# Fitting a Nanobody to a Helical Surface of Mixed Chemistry

A surface that mixes aromatic rings with flexible, charged side chains poses a double problem: a partner must cover the nonpolar parts without stranding the charges away from water. The target here, a polymerase beta nucleotidyltransferase domain-containing protein, offered such a surface across its helices and an adjoining loop. No binding was measured; every structure and outcome below is a computed prediction.

Target sequence: MINENEKQIIITWAKKFNVRELFVFGSSLEKGSDANDIDLAVRGISPGDFFDFQGKLLRFLSKPVDVINLANKSGFTEAIEKNGVKIYEHTA

Starting nanobody: QVQLVESGGGLVQAGGSLRLSCAVSGRISDNYVAGWFRQAPGKEREFVATIDRPSGDTLYADSVKGRFTISRDTAKNMVFLQMNSLKIEDTALYYCAVNEITWDILRRRYRYYDYWGQGTQVTVSS

Computed backbone of the complex, before any changes:
């Protein structure tokens, strides 16, 4: 499970990149887990900005980060949307 | 062995300014992100500001944006926090922290190492 400091860093970067939605999934949702990776999924970001966003998180978080772009629909992305926890959503 | 030594804390009136310094020494690469975190009595430690040493990119908590400025001196391996327009709620023990990013040749993956200072007290009075 991600801690509050990690969450605030992630949300702050999501705001700067105008990400529409951001989800946590996988081992990052497991309570009591010392997961070595942070698993995120995002919607509403261009492919170019997505690379830059991923790079910022890799640098500014204290552990490896996997980020999935939800722009490409698949069974995997649908499972993330269904079972993931939304921690950020841009309000219009 | 890596050591982080904070300085510059103290007592200041609301509306005043302080500049915190953190000297980073020991066996550490220049491939790290440095930052300031703070803990007020009875509260959890909170993120204040971070800077990526190689690129200079910065990130600020919403509560300090526009008032605090993080910077670094790469030649002296130092990190600074300029705190302006201080408020009573900024009163806390301020910690310097460094997250070093290294390549683990044996496991062929990046590893992250955290180092923390002992903290410097900032007290803002009315």
């Amino acid at each position: 499970m991600i801690n509050e400091n990690e969450k605030q860093i992630i949300i702050t970067w999501a705001k700067k990149f105008n990400v529409r939605e951001l989800f946590v999934f996988g081992s990052s949702l497991e309570k009591g887990s010392d997961a070595n990776d942070i698993d995120l999924a995002v919607r509403g970001i261009s492919p170019g900005d997505f690379f830059d966003f991923q790079g910022k998180l890799l640098r500014f978080l204290s552990k490896p980060v996997d980020v999935i772009n939800l722009a490409n629909k698949s069974g995997f992305t649908e499972a993330i949307e269904k079972n993931g926890v939304k921690i950020y959503e841009h309000t219009a | 062995q890596v050591q982080l030594v904070e300085s510059g804390g103290g007592l200041v009136q609301a509306g005043g300014s302080l500049r915190l310094s953190c000297a980073v020494s020991g066996r550490i690469s220049d491939n790290y992100v440095a930052g300031w975190f703070r803990q007020a009595p009875g509260k959890e430690r909170e993120f204040v500001a971070t800077i990526d040493r190689p690129s200079g990119d910065t990130l600020y908590a919403d509560s300090v944006k526009g008032r605090f400025t993080i910077s670094r001196d790469t030649a002296k391996n130092m990190v600074f926090l300029q705190m302006n327009s201080l408020k009573i709620e900024d009163t806390a023990l301020y910690y310097c922290a460094v997250n070093e990013i290294t390549w683990d040749i044996l496991r062929r993956r990046y590893r992250y190492y955290d180092y923390w200072g002992q903290g410097t007290q900032v007290t803002v009075s009315s």

Numbering runs sequentially along each chain and follows no antibody scheme. Each design was made by swapping nanobody residues in the incumbent, the best design so far, and was compared with it.

## 1. Tyr32Trp

As a variant of the starting design, Tyr32Trp was predicted to bind about equally well. Either ring at this CDR1 position only grazed the target's Arg59, so the larger one added no evident contact. Tyr32 stayed.

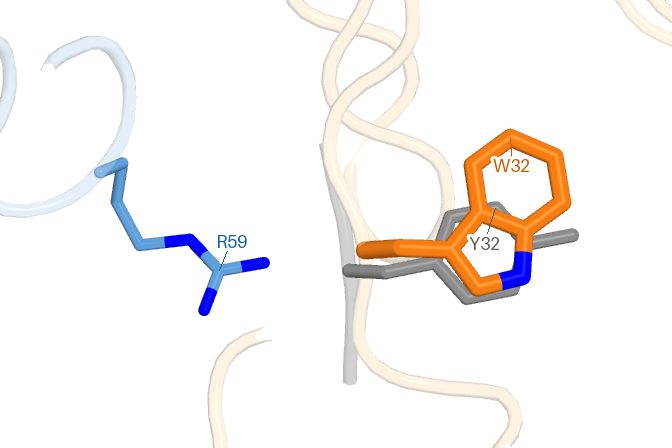
Tyr32Trp beside Arg59, with the old side chain gray, the new one orange and the target blue. Here and below, any dashes link polar atoms that lie close in one sampled model; the text follows the consensus of the predictions, so the two can differ.

## 2. Asp52Ser

Asp52Ser gave a far worse predicted binder and was dropped. In CDR2, Asp52 had formed a salt bridge with the target's Arg59 and rested against its Phe60. The variant could not be placed reliably, plausibly because a short, neutral serine cannot balance arginine's charge.

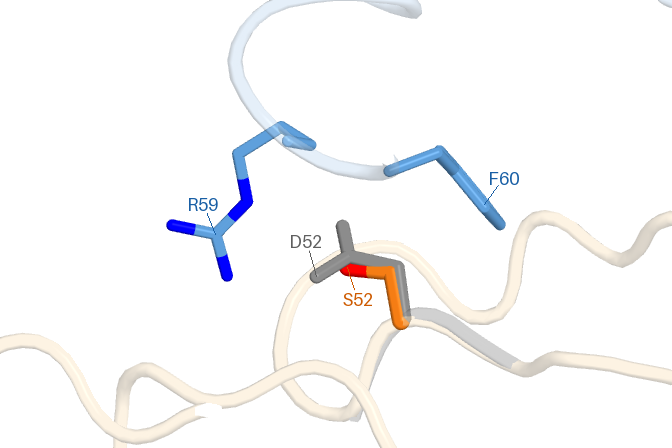
Asp52Ser laid onto the earlier pose, with target Arg59 and Phe60.

## 3. Leu59Val/Tyr110Ile/Asp114Lys

Leu59Val/Tyr110Ile/Asp114Lys appeared to boost predicted binding and became the incumbent. In CDR2, Leu59 had lain against the target's Thr12, Trp13 and Lys16; valine gave up Lys16 but reached the nonpolar Ile9 and Phe60. In CDR3, Tyr110 had skimmed target Pro64, whereas isoleucine settled against target Leu58. Position 114 only brushed target Ser62 with either charge.

Elsewhere, the nanobody's Thr58 gained a backbone hydrogen bond to Lys16, while its Asp62 lost a salt bridge to target Lys15. Better nonpolar packing may explain the gain, but no single swap could be credited.

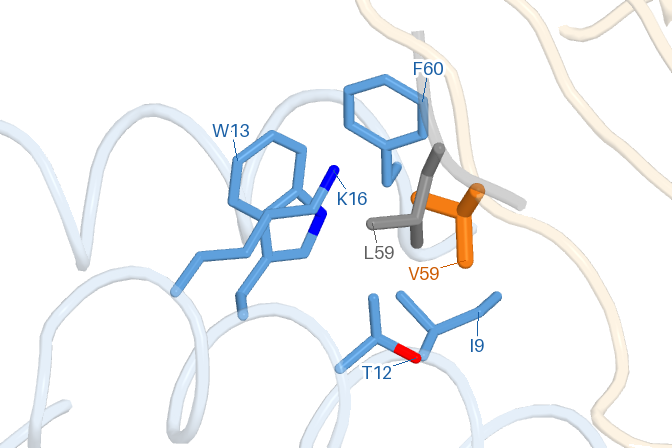
Leu59Val among target Ile9, Thr12, Trp13, Lys16 and Phe60.

## 4. Tyr32Thr

The Tyr32Thr mutant looked like a large step backward in predicted binding and was discarded. No dependable complex emerged, which tyrosine's marginal contact with target Arg59 did not explain. Since tryptophan had been tolerated, a large ring may have supported the nanobody's own loop.

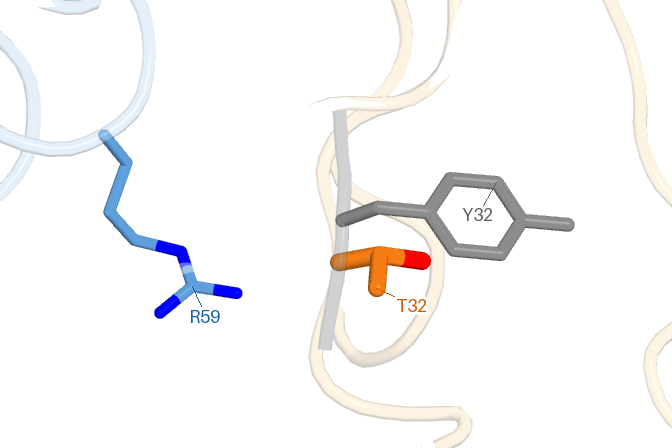
Tyr32Thr beside target Arg59.

## 5. Tyr112Asp

Tyr112Asp was predicted to be a much weaker binder than the incumbent and was rejected. From CDR3, Tyr112 had hydrogen-bonded to the backbone of target Leu58 and lain along the Ser62, Lys63 and Pro64 loop. Aspartate probably lacked the reach and flat surface for this, and the binding geometry became uncertain.

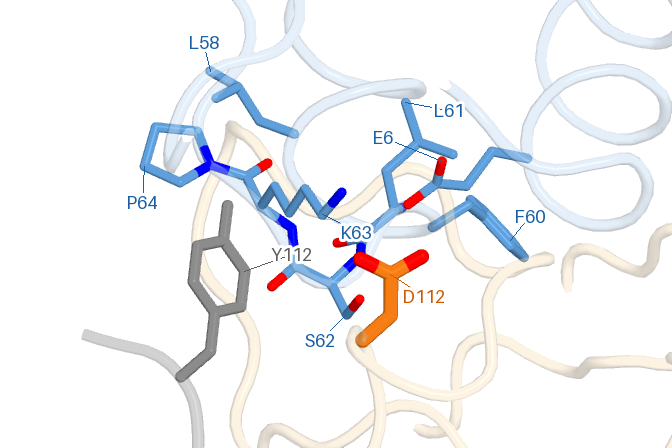
Tyr112Asp laid onto the earlier pose, near target Leu58, Ser62, Lys63 and Pro64.

## 6. Asp52Val

Asp52Val meant far worse predicted binding, so aspartate stayed. Valine might have suited target Phe60, but it could not replace the salt bridge to Arg59, and the model found no convincing complex.

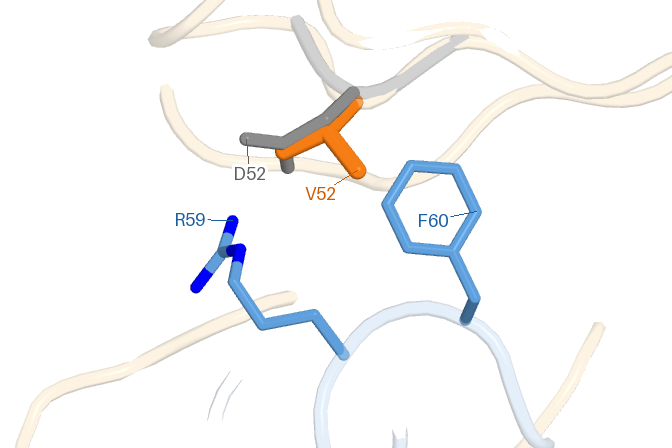
Asp52Val laid onto the earlier pose, with target Arg59 and Phe60.

## 7. Pro54Ile

In the model, Pro54Ile appeared to strengthen binding, and it was carried forward. Both residues made only glancing contact with target Arg59, so the contacts did not explain the gain. Removing proline's backbone constraint may have let CDR2 settle more favorably.

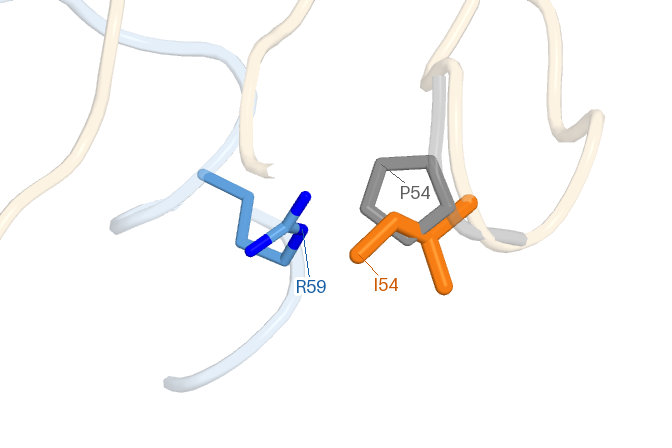
Pro54Ile beside target Arg59.

## 8. Tyr32Lys/Thr58Ile/Tyr112Leu

The Tyr32Lys/Thr58Ile/Tyr112Leu mutant looked like a major setback for predicted binding and was set aside. It yielded no trustworthy placement. The design removed the ring near target Arg59, altered the residue with a backbone hydrogen bond to Lys16, and deleted the tyrosine that bonded to target Leu58. Either lost tyrosine could have mattered, but the effects were inseparable.

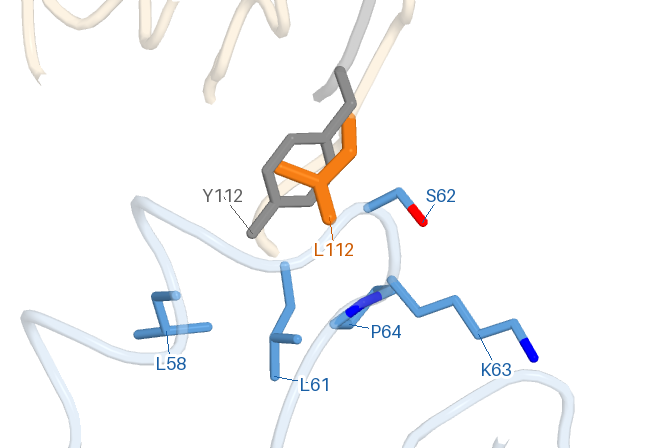
Tyr112Leu near target Leu58, Ser62, Lys63 and Pro64.

## 9. Tyr32Thr/Thr50Ser/Ile54Phe

As a variant of the incumbent, Tyr32Thr/Thr50Ser/Ile54Phe was predicted to bind far more weakly and was not kept. Thr50, in CDR2, had touched target Phe60, while positions 32 and 54 had bordered Arg59. The new complex was unresolved. Tyr32Thr had already been damaging alone, so little could be learned about its companions.

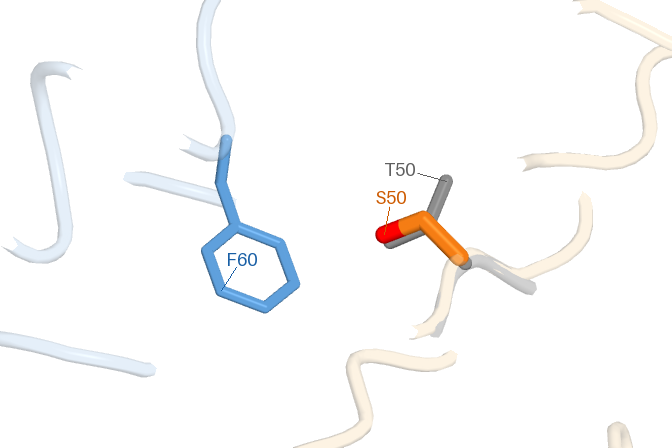
Thr50Ser beside target Phe60.

## 10. Asp52Asn

Asp52Asn produced a far worse computed binder, and the incumbent stood. Asparagine keeps roughly aspartate's shape and can still hydrogen-bond, yet no reliable fit emerged. Together with serine and valine, it suggested that target Arg59 needed the negative charge itself.

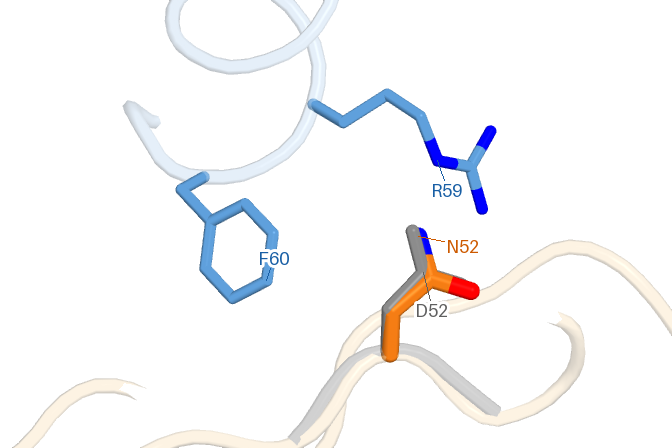
Asp52Asn laid onto the earlier pose, with target Arg59 and Phe60.

## 11. Tyr112Asn

Tyr112Asn appeared to compromise predicted binding severely and was dropped. Without tyrosine's bond to the backbone of target Leu58 and its packing against Ser62 and Lys63, the placement was again doubtful. Because neutral asparagine fared as aspartate had, the missing ring and reach seemed likelier causes than charge.

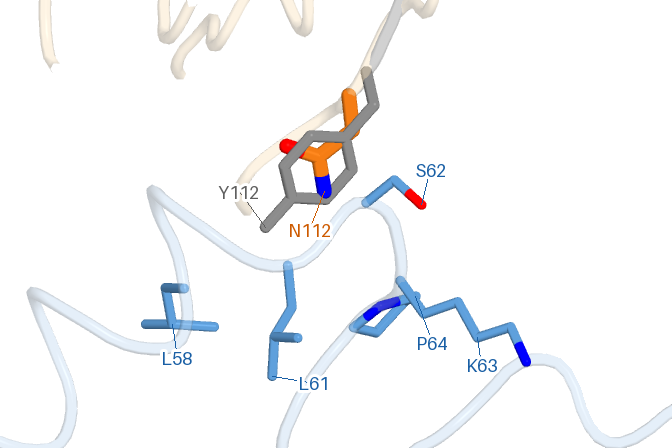
Tyr112Asn near target Leu58, Ser62, Lys63 and Pro64.

## 12. Val59Ser

The Val59Ser mutant looked like a substantial loss in the model, so valine stayed. Valine had nestled among the target's Ile9, Thr12, Trp13 and Phe60; serine retained only Trp13, which the nanobody's Asp57 no longer touched. Salt bridges formed from nanobody Asp62 and Arg109 to target Lys15 and Asp37, respectively, but apparently could not repay the lost nonpolar cover.

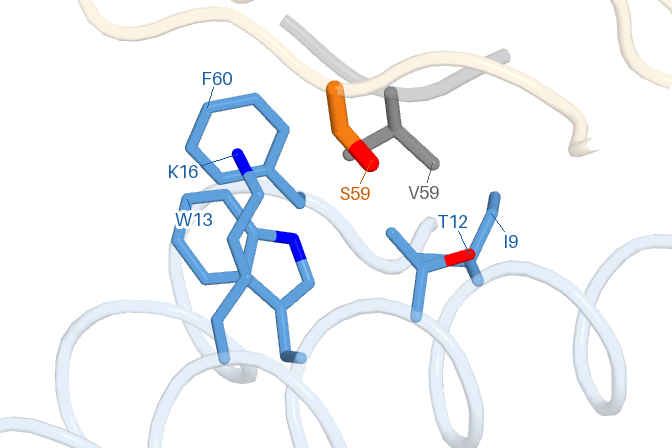
Val59Ser among target Ile9, Thr12, Trp13, Lys16 and Phe60.

## 13. Ile54Thr/Asp57Leu/Tyr112Gln

Ile54Thr/Asp57Leu/Tyr112Gln was predicted to be a much weaker binder than the incumbent and was discarded. In CDR2, Asp57 had formed a salt bridge with target Lys56 while touching Trp13 and Phe60. Leucine removed that charge, glutamine replaced the ring by the target's loop, and threonine replaced the isoleucine at the edge of Arg59. No credible complex resulted, and the blame could not be apportioned.

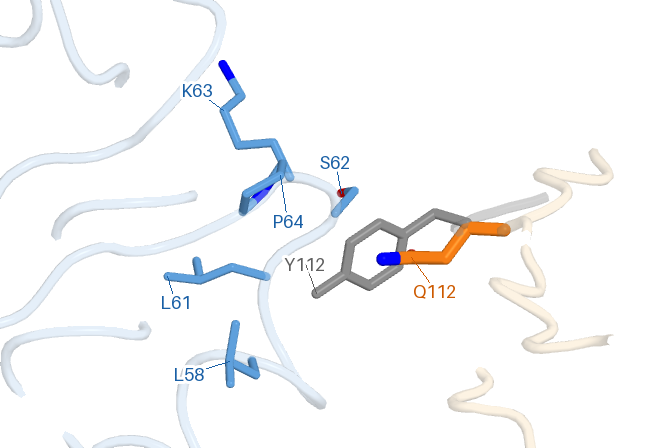
Tyr112Gln laid onto the earlier pose, near target Leu58, Ser62, Lys63 and Pro64.

## 14. Val33Tyr

Val33Tyr meant far worse modelled binding and was rejected. From CDR1, the compact valine had fitted against target Arg59 and Phe60. The variant had no well-defined placement, perhaps because tyrosine crowded that space.

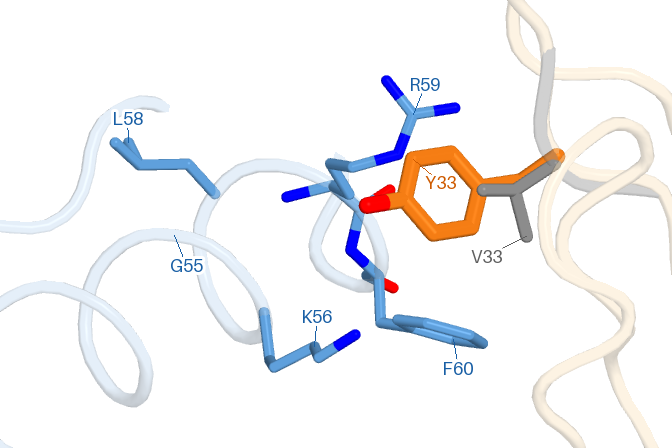
Val33Tyr laid onto the earlier pose, near target Lys56, Arg59 and Phe60.

## 15. Thr50Leu

Thr50Leu appeared to boost computed binding and became the incumbent. Threonine had touched only target Phe60; leucine kept that contact and extended to Ile9. A longer hydrocarbon side chain probably filled the space between these nonpolar residues better.

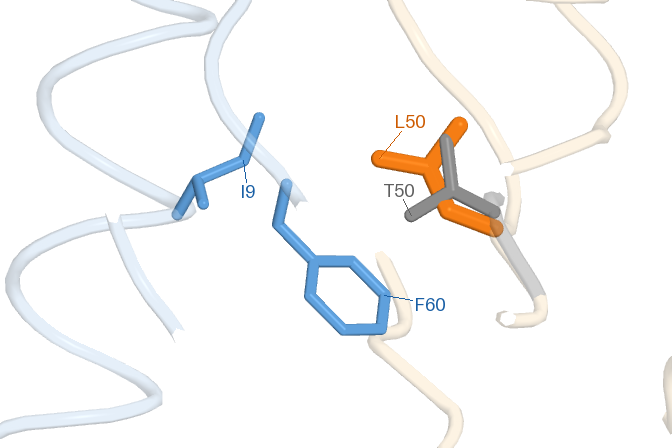
Thr50Leu with target Ile9 and Phe60.

## 16. Val59Thr

The Val59Thr mutant looked like a wash in predicted binding, so Val59 remained. Threonine lost target Ile9 and Thr12 but held Trp13 and Phe60. The nanobody's Asp62 traded a backbone hydrogen bond to target Gln8 for a salt bridge to Lys15, and its Asn99 bonded to the backbone of target Leu61. Threonine's valine-like branching probably preserved packing that serine could not.

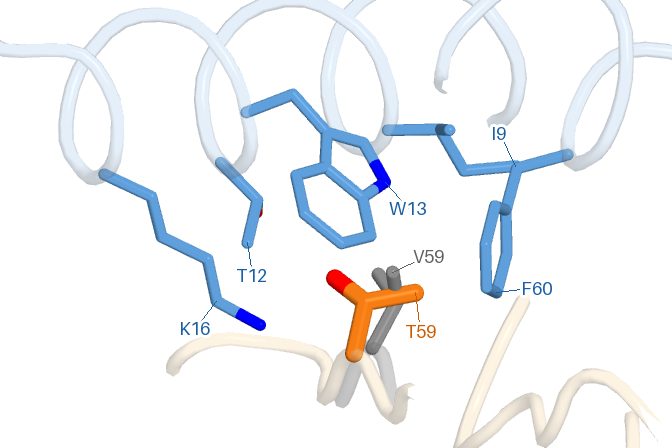
Val59Thr among target Ile9, Thr12, Trp13, Lys16 and Phe60.

## The resulting nanobody

Design 15 was the best overall, carrying Thr50Leu/Pro54Ile/Leu59Val/Tyr110Ile/Asp114Lys. It had a confidently modelled interface and was predicted to bind far better than the starting nanobody.

Final sequence: QVQLVESGGGLVQAGGSLRLSCAVSGRISDNYVAGWFRQAPGKEREFVALIDRISGDTVYADSVKGRFTISRDTAKNMVFLQMNSLKIEDTALYYCAVNEITWDILRRRIRYYKYWGQGTQVTVSS

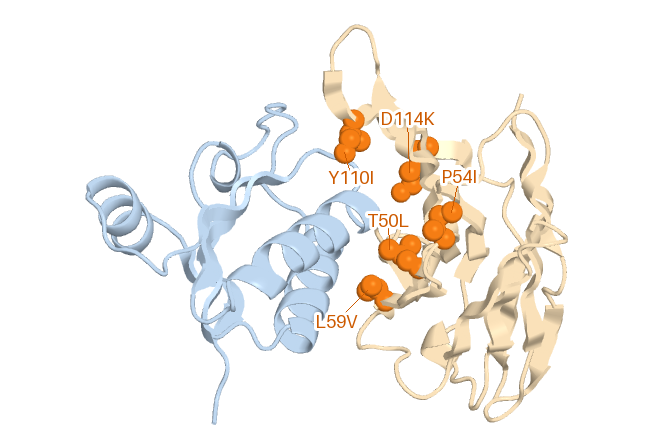
The final complex, with the target pale blue, the nanobody pale orange and the side chains that differ from the start as orange spheres.

## What the target asked of a binder

The predictions favored nonpolar cover for the target's Ile9, Trp13 and Phe60, supplied by leucine at nanobody position 50 and a branched valine or threonine at 59. Beside this patch, they favored Asp52 opposite target Arg59, a compact Val33, and Tyr112 reaching the backbone of target Leu58. An aromatic ring at 32 and isoleucine at 54 were also preferred, though their contacts did not show why. Asp57, paired with target Lys56, and Ile110, against target Leu58, contributed contacts but were never tested alone.

The swaps to avoid, by these predictions, were those that neutralized Asp52, replaced Tyr32 or Tyr112 with small polar residues, put a bulky ring at 33, or shrank position 59 to serine.